Designing an antibody Fv against Cas2

The target is Cas2, a CRISPR-associated endoribonuclease from a Thermoprotei archaeon. The site spans helical surfaces rich in arginine and lysine, a neighbouring strand and loops that include the C-terminal tail.

Target sequence: MRVVVVYDISNDNKRFKLASELKRLGLSRIQRSAFTGMLDSSRLRDLYRICERYASDSRDIIHTFVLCGYDWSRRRAFGTYERRVVENVVLV

Starting design: VH: EVHLQQSGPELVKPGASVKMSCKTSGYTFTNDQIHWMKQSHGKSLEWIGGIDPSDGETTYNQKFKVRATLTVGRSSSTAYMDLRSLTSEDSAVYYCVRIRWSYDTDSAVWGAGTTVTVSS VL: DIVLTQSPGSLTVSLGQRATISCRASESLSLFGTNDLHWYQQKPGQSPKLLIYRASNLAFGIPARFNGSGSGTDFALTINPVEADDVATYFCQQTYGENWTFGGGTKLEIK

Predicted complex (target, then binder):
């Protein structure tokens, strides 16, 4: 199943940790607070457990979207994530 | 084989800054996080913070956030830590660590450490 | 911050015996059967090496005589049988909280 996860997490450390957990599930970042990937039923259940853990503050929110292949194929992206000035990356 | 080559020892005076480096090899640099740890002589480890090389996002132990800055050079596969306003309590070994989170396994590969000595 | 309390601070055992090191967390590290508690070995003059991740999983290349157990707030590292190569300091670490923390360490010695 194609999954898209978007989030708004106020605490920097918690936001960093959530991203780590999403990478652990096999999701890939598509922009600053958004991840996507293909999950089976087991990993989708793990995703919901992670989201429940990390959305505990009243200022935090996480949305997950489960898409069929057709809806995913109609996705459009505008701009390039990689061209943004990325904080803490130096030219060396 | 994953390897983290840390910069050499630093001897500095109180109030100075140091910038240490951690050159990585044997994996795709942007896939995994780099974390930094402090170990004072005869004491336990402290987590300083971490950086994701893919987007430069950082997380800090609040204790270090004012004085520490984590950066990466993606083309050189190198992580950096700048530690400012040093005191004698900053005399320690500083490790960089590549941390991989995966569904099946976790792994951590440590550098050999950079010794910082702050003397008056 | 989550406090990790290790006991004992040092431990002396004979070769071939069992060594058990305890780590207690000030709050539960458990969510849906997963515990973000890890064990490290640090031999004298070396950097730490990951032994056990997520309470009970043996890290790559670590001998089966190392075993992690526990959940929630109470965790243990067991070494059985203890070998001469195991002389080291052992640390627990949690990655559950916003700030990652380590236990105070347990020094293992052979008599």

All structures here are computed, and every binding verdict is a prediction from a modelled interface, not a measurement. Binder residues are marked VH or VL and numbered sequentially along each chain; unmarked residues are the target's. Each variant is built on the incumbent, the best design so far, and replaces it only by outperforming it.

1. Problem: Are VH Ser54 to Gln and VH Ser102 to Asp predicted to tighten binding? Solution: Yes, they improve it, and both are kept. In CDR-H2, the longer VH Gln54 rests against Arg29, which serine only grazed. VH Asp102, like its predecessor, scarcely reaches Arg24, while VL Asp36 trades its salt bridge with Arg53 for one with Arg24. Neither swap can take sole credit.

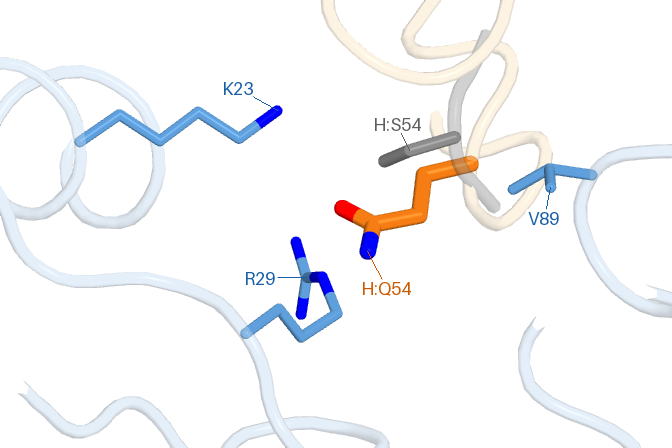
VH Ser54 to Gln is shown near Lys23, Arg29 and Val89, with the old side chain gray, the new one orange and target residues blue. Throughout, dashed lines are the polar contacts of just the one model drawn; some don't hold up in repeat predictions, and the text doesn't count them.

2. Problem: Does combining VH Thr58 to Arg, VH Trp101 to Arg and VL Thr95 to Asp improve predicted binding? Solution: No, it is a large regression. The variant cannot be placed reliably. VH Trp101, in CDR-H3, lies against Arg24 in the incumbent, so an arginine there may be repelled.

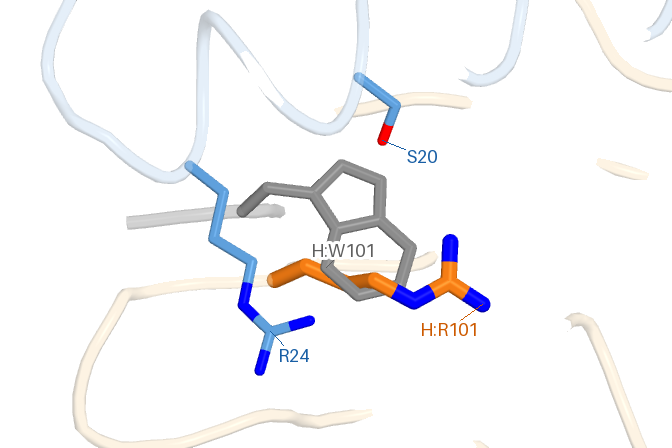
VH Trp101 to Arg is shown with Ser20 and Arg24.

3. Problem: Are VH Glu57 to Tyr, VH Thr59 to Leu and VH Trp101 to Asp likely to harm binding? Solution: Yes, the predicted harm is severe. No dependable structure emerges. The swaps remove the side chains that bridge to Arg15, hydrogen-bond to Asn13 and cover Arg24, respectively; any of these could matter.

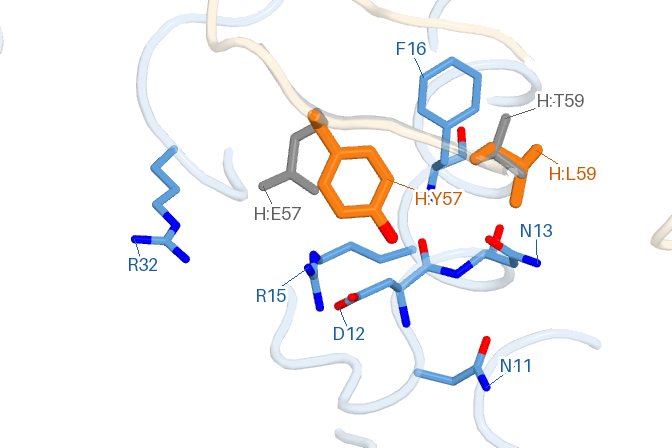
VH Thr59 to Leu and VH Glu57 to Tyr are laid onto the earlier design's pose near Asn13, Arg15 and Phe16.

4. Problem: With VH Gln33 to Glu and VH Trp101 to Arg, is predicted binding better, worse or the same? Solution: Worse. VH Glu33, in CDR-H1, preserves the contacts with Phe16 and Ser20, but VH Arg101 leaves Arg24 for Ser20 and Lys23. The binder shifts, losing salt bridges from VH Asp52 to Arg29 and VH Glu57 to Arg15. Positive charge probably suits this basic helix poorly.

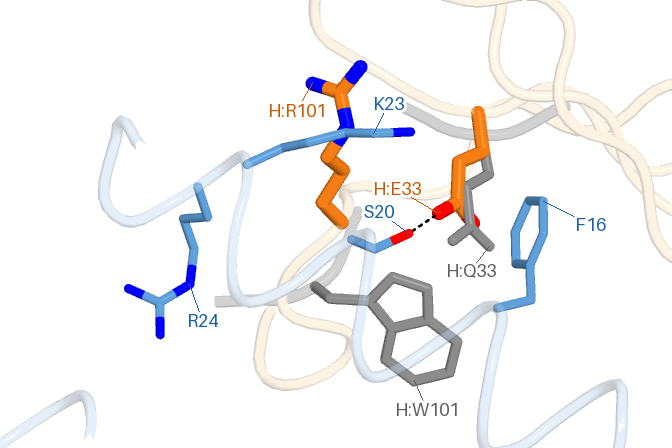
VH Trp101 to Arg and VH Gln33 to Glu are shown with Phe16, Ser20, Lys23 and Arg24, the old binder laid onto the new pose.

5. Problem: How does the variant with VH Gln54 to Ser and VH Trp101 to Leu stack up against the incumbent? Solution: Roughly level in predicted binding, so the incumbent stays. VH Ser54 now hydrogen-bonds to Arg29, and VH Leu101 touches Ser20 instead of Arg24. A nonpolar side chain may be an adequate substitute for the tryptophan.

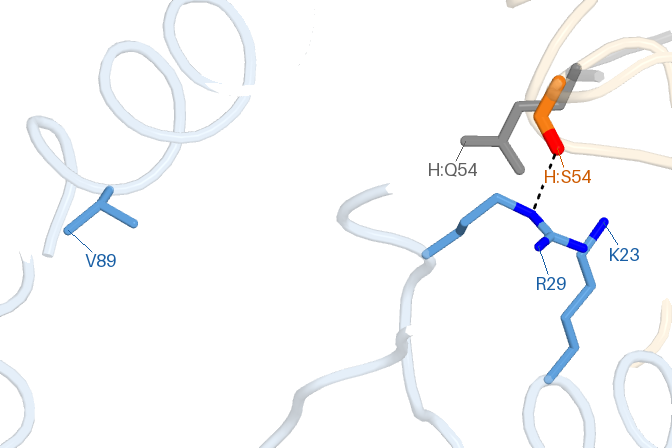
VH Gln54 to Ser is shown with Lys23, Arg29 and Val89.

6. Problem: Do VH Thr30 to Asp, VH Gln33 to His and VH Thr59 to Val hurt predicted binding? Solution: Yes, badly. The modelled placement is too uncertain to interpret. VH Thr30 has no lasting contact to lose, so suspicion falls on the other swaps: histidine may disturb the bond to Ser20, and valine lacks a hydroxyl for Asn13.

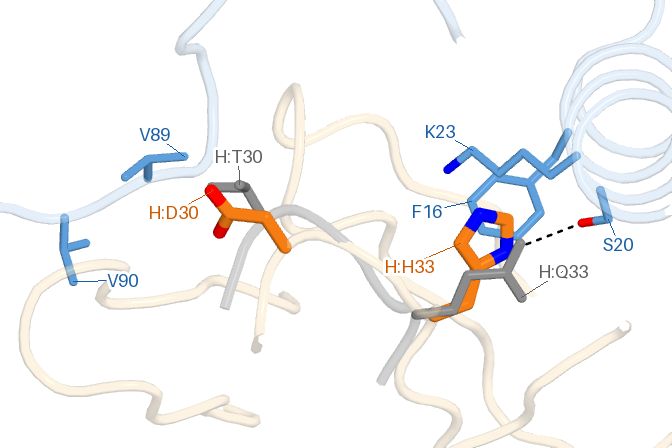
VH Gln33 to His and VH Thr30 to Asp are shown with Phe16, Ser20, Lys23, Val89 and Val90.

7. Problem: Are VH Gln54 to Met, VL Thr95 to Tyr and VL Tyr96 to Leu expected to strengthen binding? Solution: No, it stays roughly where it is. VH Met54 still meets Arg29. In CDR-L3, VL Tyr95 takes over the backbone hydrogen bond to Lys17 and leans on Arg24, while VL Leu96 gives up Arg53. CDR-H3 loses polar links to Arg24, so gains and losses may cancel.

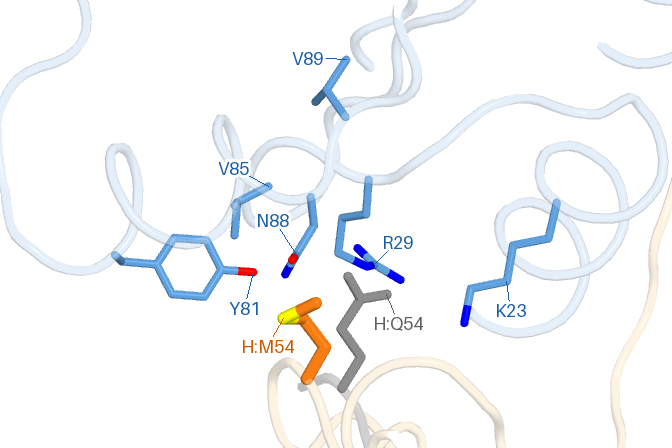
VH Gln54 to Met is shown with Lys23, Arg29 and Tyr81.

8. Problem: Does the variant with VH Asp55 to Gly, VH Thr59 to Ser and VL Phe32 to Leu improve predicted binding? Solution: Yes, and it becomes the incumbent. VH Gly55 surrenders the salt bridge to Arg29, which VH Glu57 picks up in place of Arg15, and VH Gln54 settles against Tyr81 and Glu82. VH Ser59 keeps the hydrogen bond to Asn13. In CDR-L1, VL Leu32 adds Asp46 and Ile50 to the existing Arg49 contact. The swaps' separate contributions are unknown.

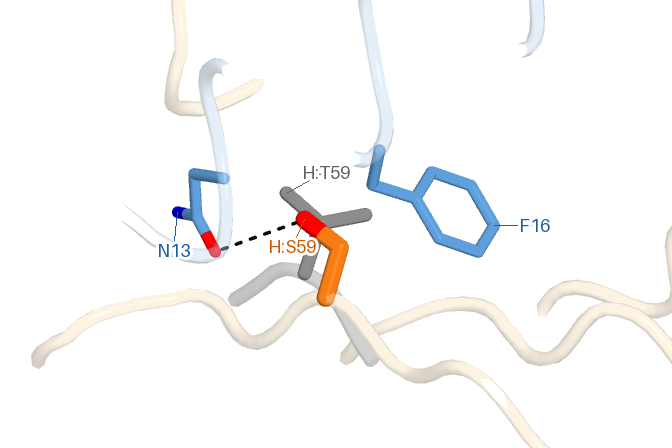
VH Thr59 to Ser is shown with Asn13 and Phe16.

9. Problem: Are VH Ser59 to Leu and VL Gly97 to Gln likely to be harmful? Solution: Yes, predicted binding falls sharply. VH Leu59 touches Asp12, Asn13 and Phe16 but loses the hydrogen bond, and VL Gln97 only brushes Asn13. The binder moves, pulling VH Gln54 off Tyr81 and Glu82. As with the earlier leucine and valine, the missing hydroxyl is a plausible cause.

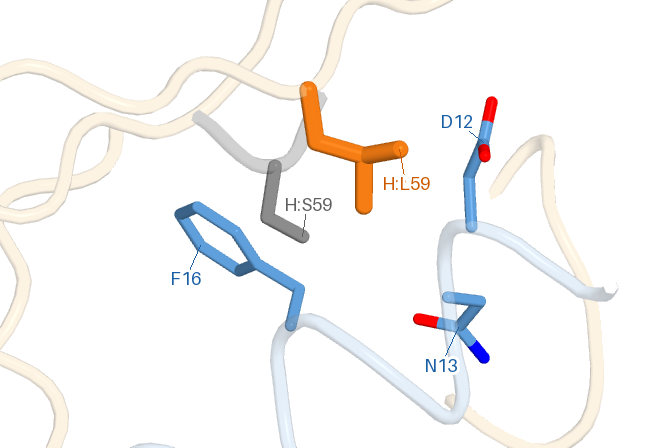
VH Ser59 to Leu is shown with Asp12, Asn13 and Phe16.

10. Problem: With VH Gln33 to Glu alone, is predicted binding better, worse or the same? Solution: Better, and the swap is carried forward. Glutamate has nearly glutamine's shape, keeps the Phe16 and Ser20 contacts, and adds a salt bridge to Lys23, the likely source of the gain. This points to VH Arg101 as the liability in variant 4, although the background differs.

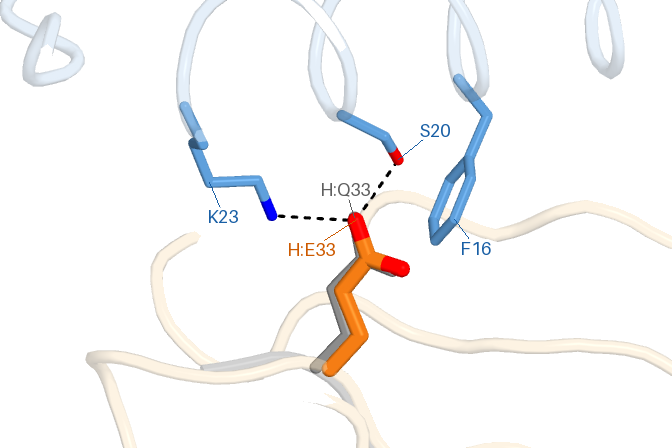
VH Gln33 to Glu is shown with Phe16, Ser20 and Lys23.

11. Problem: How do VH Glu33 to Tyr and VH Thr58 to Ser compare with the incumbent? Solution: Far behind it in predicted binding. VH Tyr33 lies against Phe16, Ser20 and Lys23 but forms neither the hydrogen bond nor the salt bridge. VH Ser58 gains a hydrogen bond to Asn88, apparently too little to compensate.

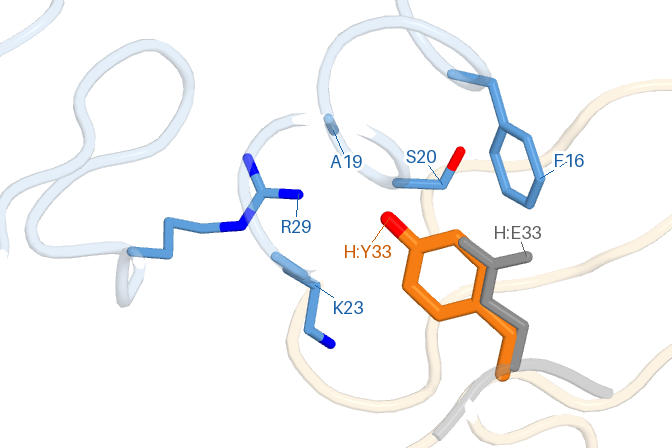
VH Glu33 to Tyr is shown with Phe16, Ser20 and Lys23.

12. Problem: Do VH Gly56 to His, VH Thr58 to Tyr and VL Arg54 to Asp hurt predicted binding? Solution: Yes, greatly. Both VH positions lose hold of Asn88, including the glycine's backbone hydrogen bond; rings may be too bulky here. VL Asp54, in CDR-L2, removes a like-charge pairing with Arg24 but hardly reaches that residue.

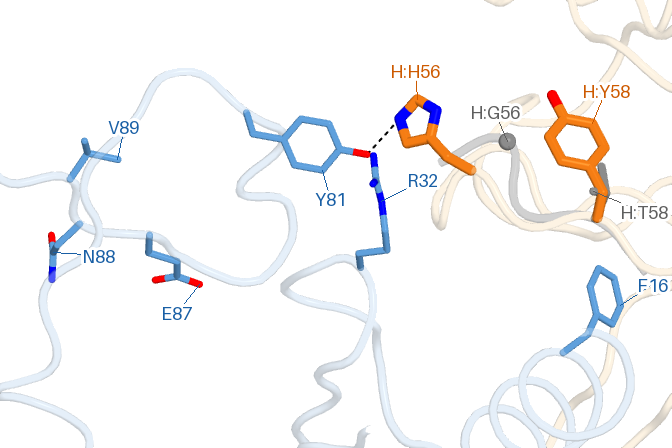
VH Gly56 to His and VH Thr58 to Tyr are shown with Phe16, Arg32 and Asn88.

13. Problem: Is VH His35 to Phe predicted to make the binder stick better? Solution: No, it makes binding worse. Either ring contacts Phe16, but VH Ser59 loses its hydrogen bond to Asn13 and VH Glu33 fits less closely against Lys23. The larger, nonpolar ring may displace its neighbours.

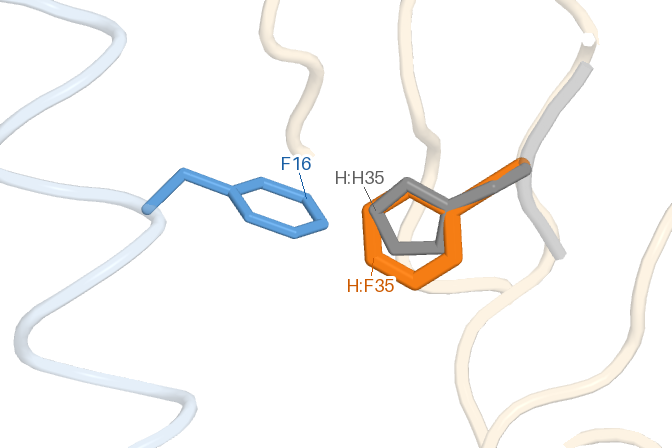
VH His35 to Phe is shown with Phe16.

14. Problem: Does VH Gly55 to Trp represent an improvement? Solution: No, predicted binding is neither better nor worse. Glycine makes only glancing contacts, whereas tryptophan spreads across Arg29, Ile30, Gln31, Arg32 and Tyr81. However, VH Gly56 loses its hydrogen bond to Asn88, which may help offset the added surface.

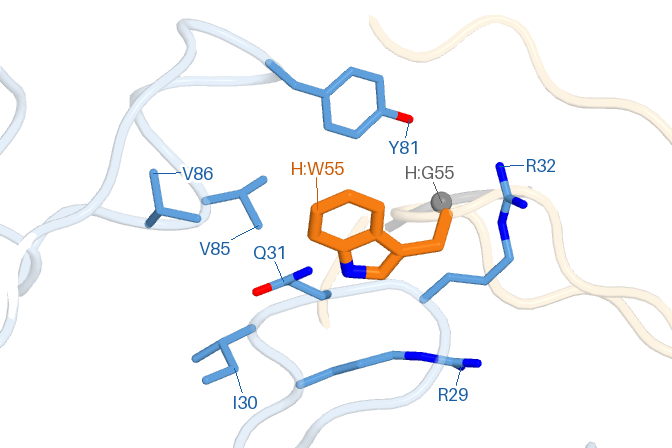
VH Gly55 to Trp is shown with Arg29, Ile30, Gln31, Arg32 and Tyr81.

15. Problem: Is VH Trp101 to Gln likely to harm binding? Solution: Yes, it is predicted to be harmful. Glutamine hydrogen-bonds to Arg24 but forfeits the ring's broad contact with Ser20 and Arg24. Salt bridges from VH Asp106 to Arg24 and VL Asp36 to Lys17 also disappear. Since leucine was tolerated, nonpolar bulk seems the useful feature.

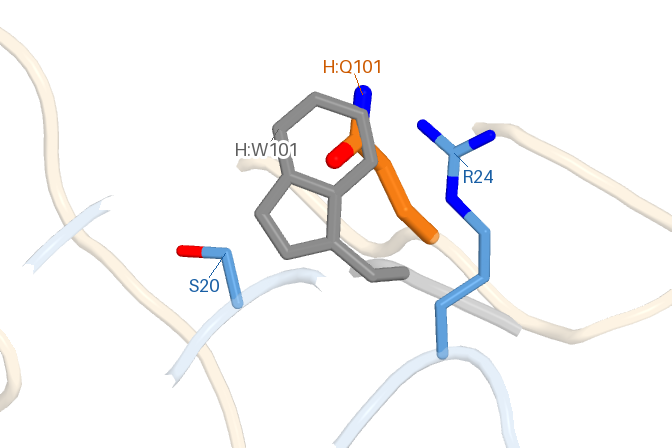
VH Trp101 to Gln is shown with Ser20 and Arg24.

16. Problem: With VH Glu57 to Leu and VL Leu32 to Met, is predicted binding better, worse or the same? Solution: About the same. VH Leu57 abandons the Arg29 salt bridge and Tyr81 hydrogen bond to rest on Arg32. VL Met32 adds Ile50 to the contacts with Asp46 and Arg49. The contacts do not clearly explain why the polar losses cost so little.

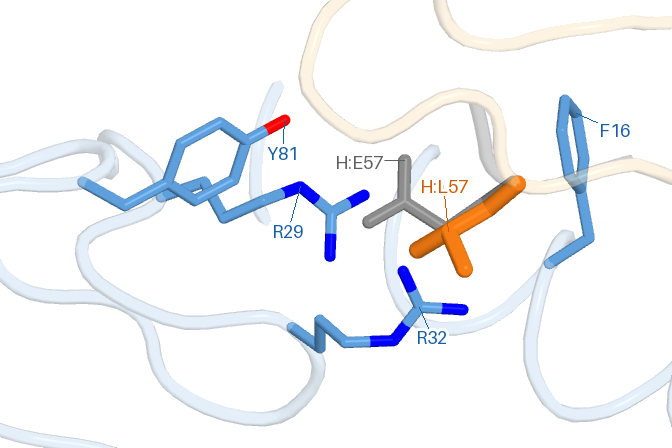
VH Glu57 to Leu is shown with Arg29, Arg32 and Tyr81.

17. Problem: How do VH Gln54 to His and VL Asp36 to Tyr stack up against the incumbent? Solution: Behind it in predicted binding. VH His54 touches Arg29 and Tyr81 but loses the hydrogen bond to Glu82. VL Tyr36 turns an unfavourable charge pairing with Glu21 into a hydrogen bond, yet sacrifices salt bridges to Lys17 and Arg24, probably a poor exchange.

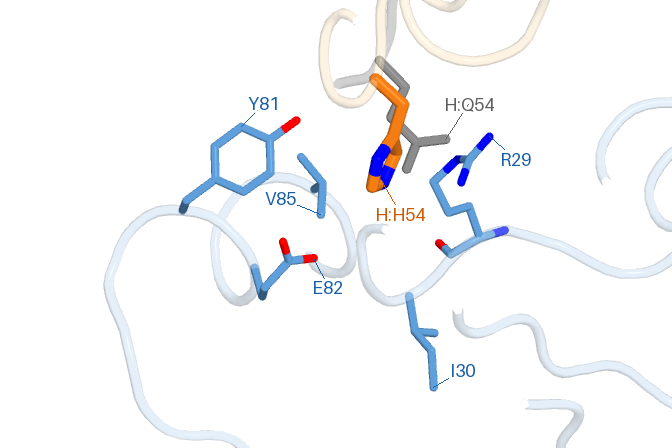
VH Gln54 to His is shown with Arg29, Tyr81 and Glu82.

Variant 10 is the best overall, with a confidently modelled interface and far better predicted binding than the start. It carries VH Glu33, Gln54, Gly55, Ser59 and Asp102, plus VL Leu32.

Final design: VH: EVHLQQSGPELVKPGASVKMSCKTSGYTFTNDEIHWMKQSHGKSLEWIGGIDPQGGETSYNQKFKVRATLTVGRSSSTAYMDLRSLTSEDSAVYYCVRIRWDYDTDSAVWGAGTTVTVSS VL: DIVLTQSPGSLTVSLGQRATISCRASESLSLLGTNDLHWYQQKPGQSPKLLIYRASNLAFGIPARFNGSGSGTDFALTINPVEADDVATYFCQQTYGENWTFGGGTKLEIK

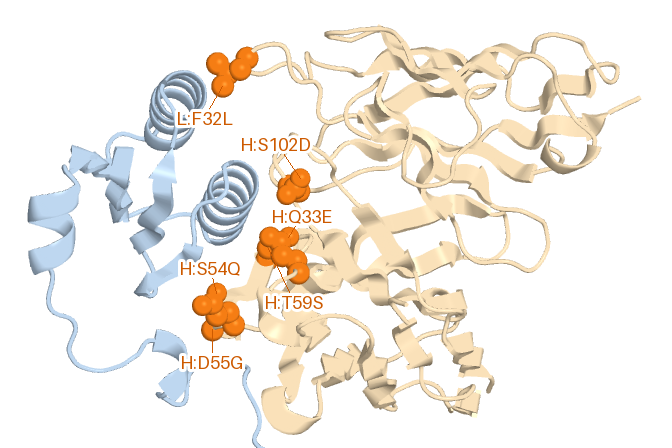
The whole final complex shows the target in pale blue, the binder in pale orange and side chains changed from the start as orange spheres.

Against this target, the predictions favor acidic side chains facing the basic residues: VH Glu33 and VH Asp52 at Lys23, VH Asp106 at Arg24, and VL Asp36 at Lys17 and Arg24. They also favor nonpolar bulk at VH 101, histidine over phenylalanine at VH 35, and a small hydroxyl side chain at VH 59 for Asn13. Small residues at VH 56 and 58 appear to suit Asn88, while the VH framework holds the target's tail through Val72. VH 55 and 57 are more forgiving, and VL 32 accepts leucine or methionine.

The predictions disfavor charged or polar replacements for VH Trp101, rings at VH 33, 56 and 58, and purely hydrophobic side chains at VH 59. Many of these swaps appear only in combinations, so the firmest evidence concerns those tested alone, at VH 33, 35, 55 and 101.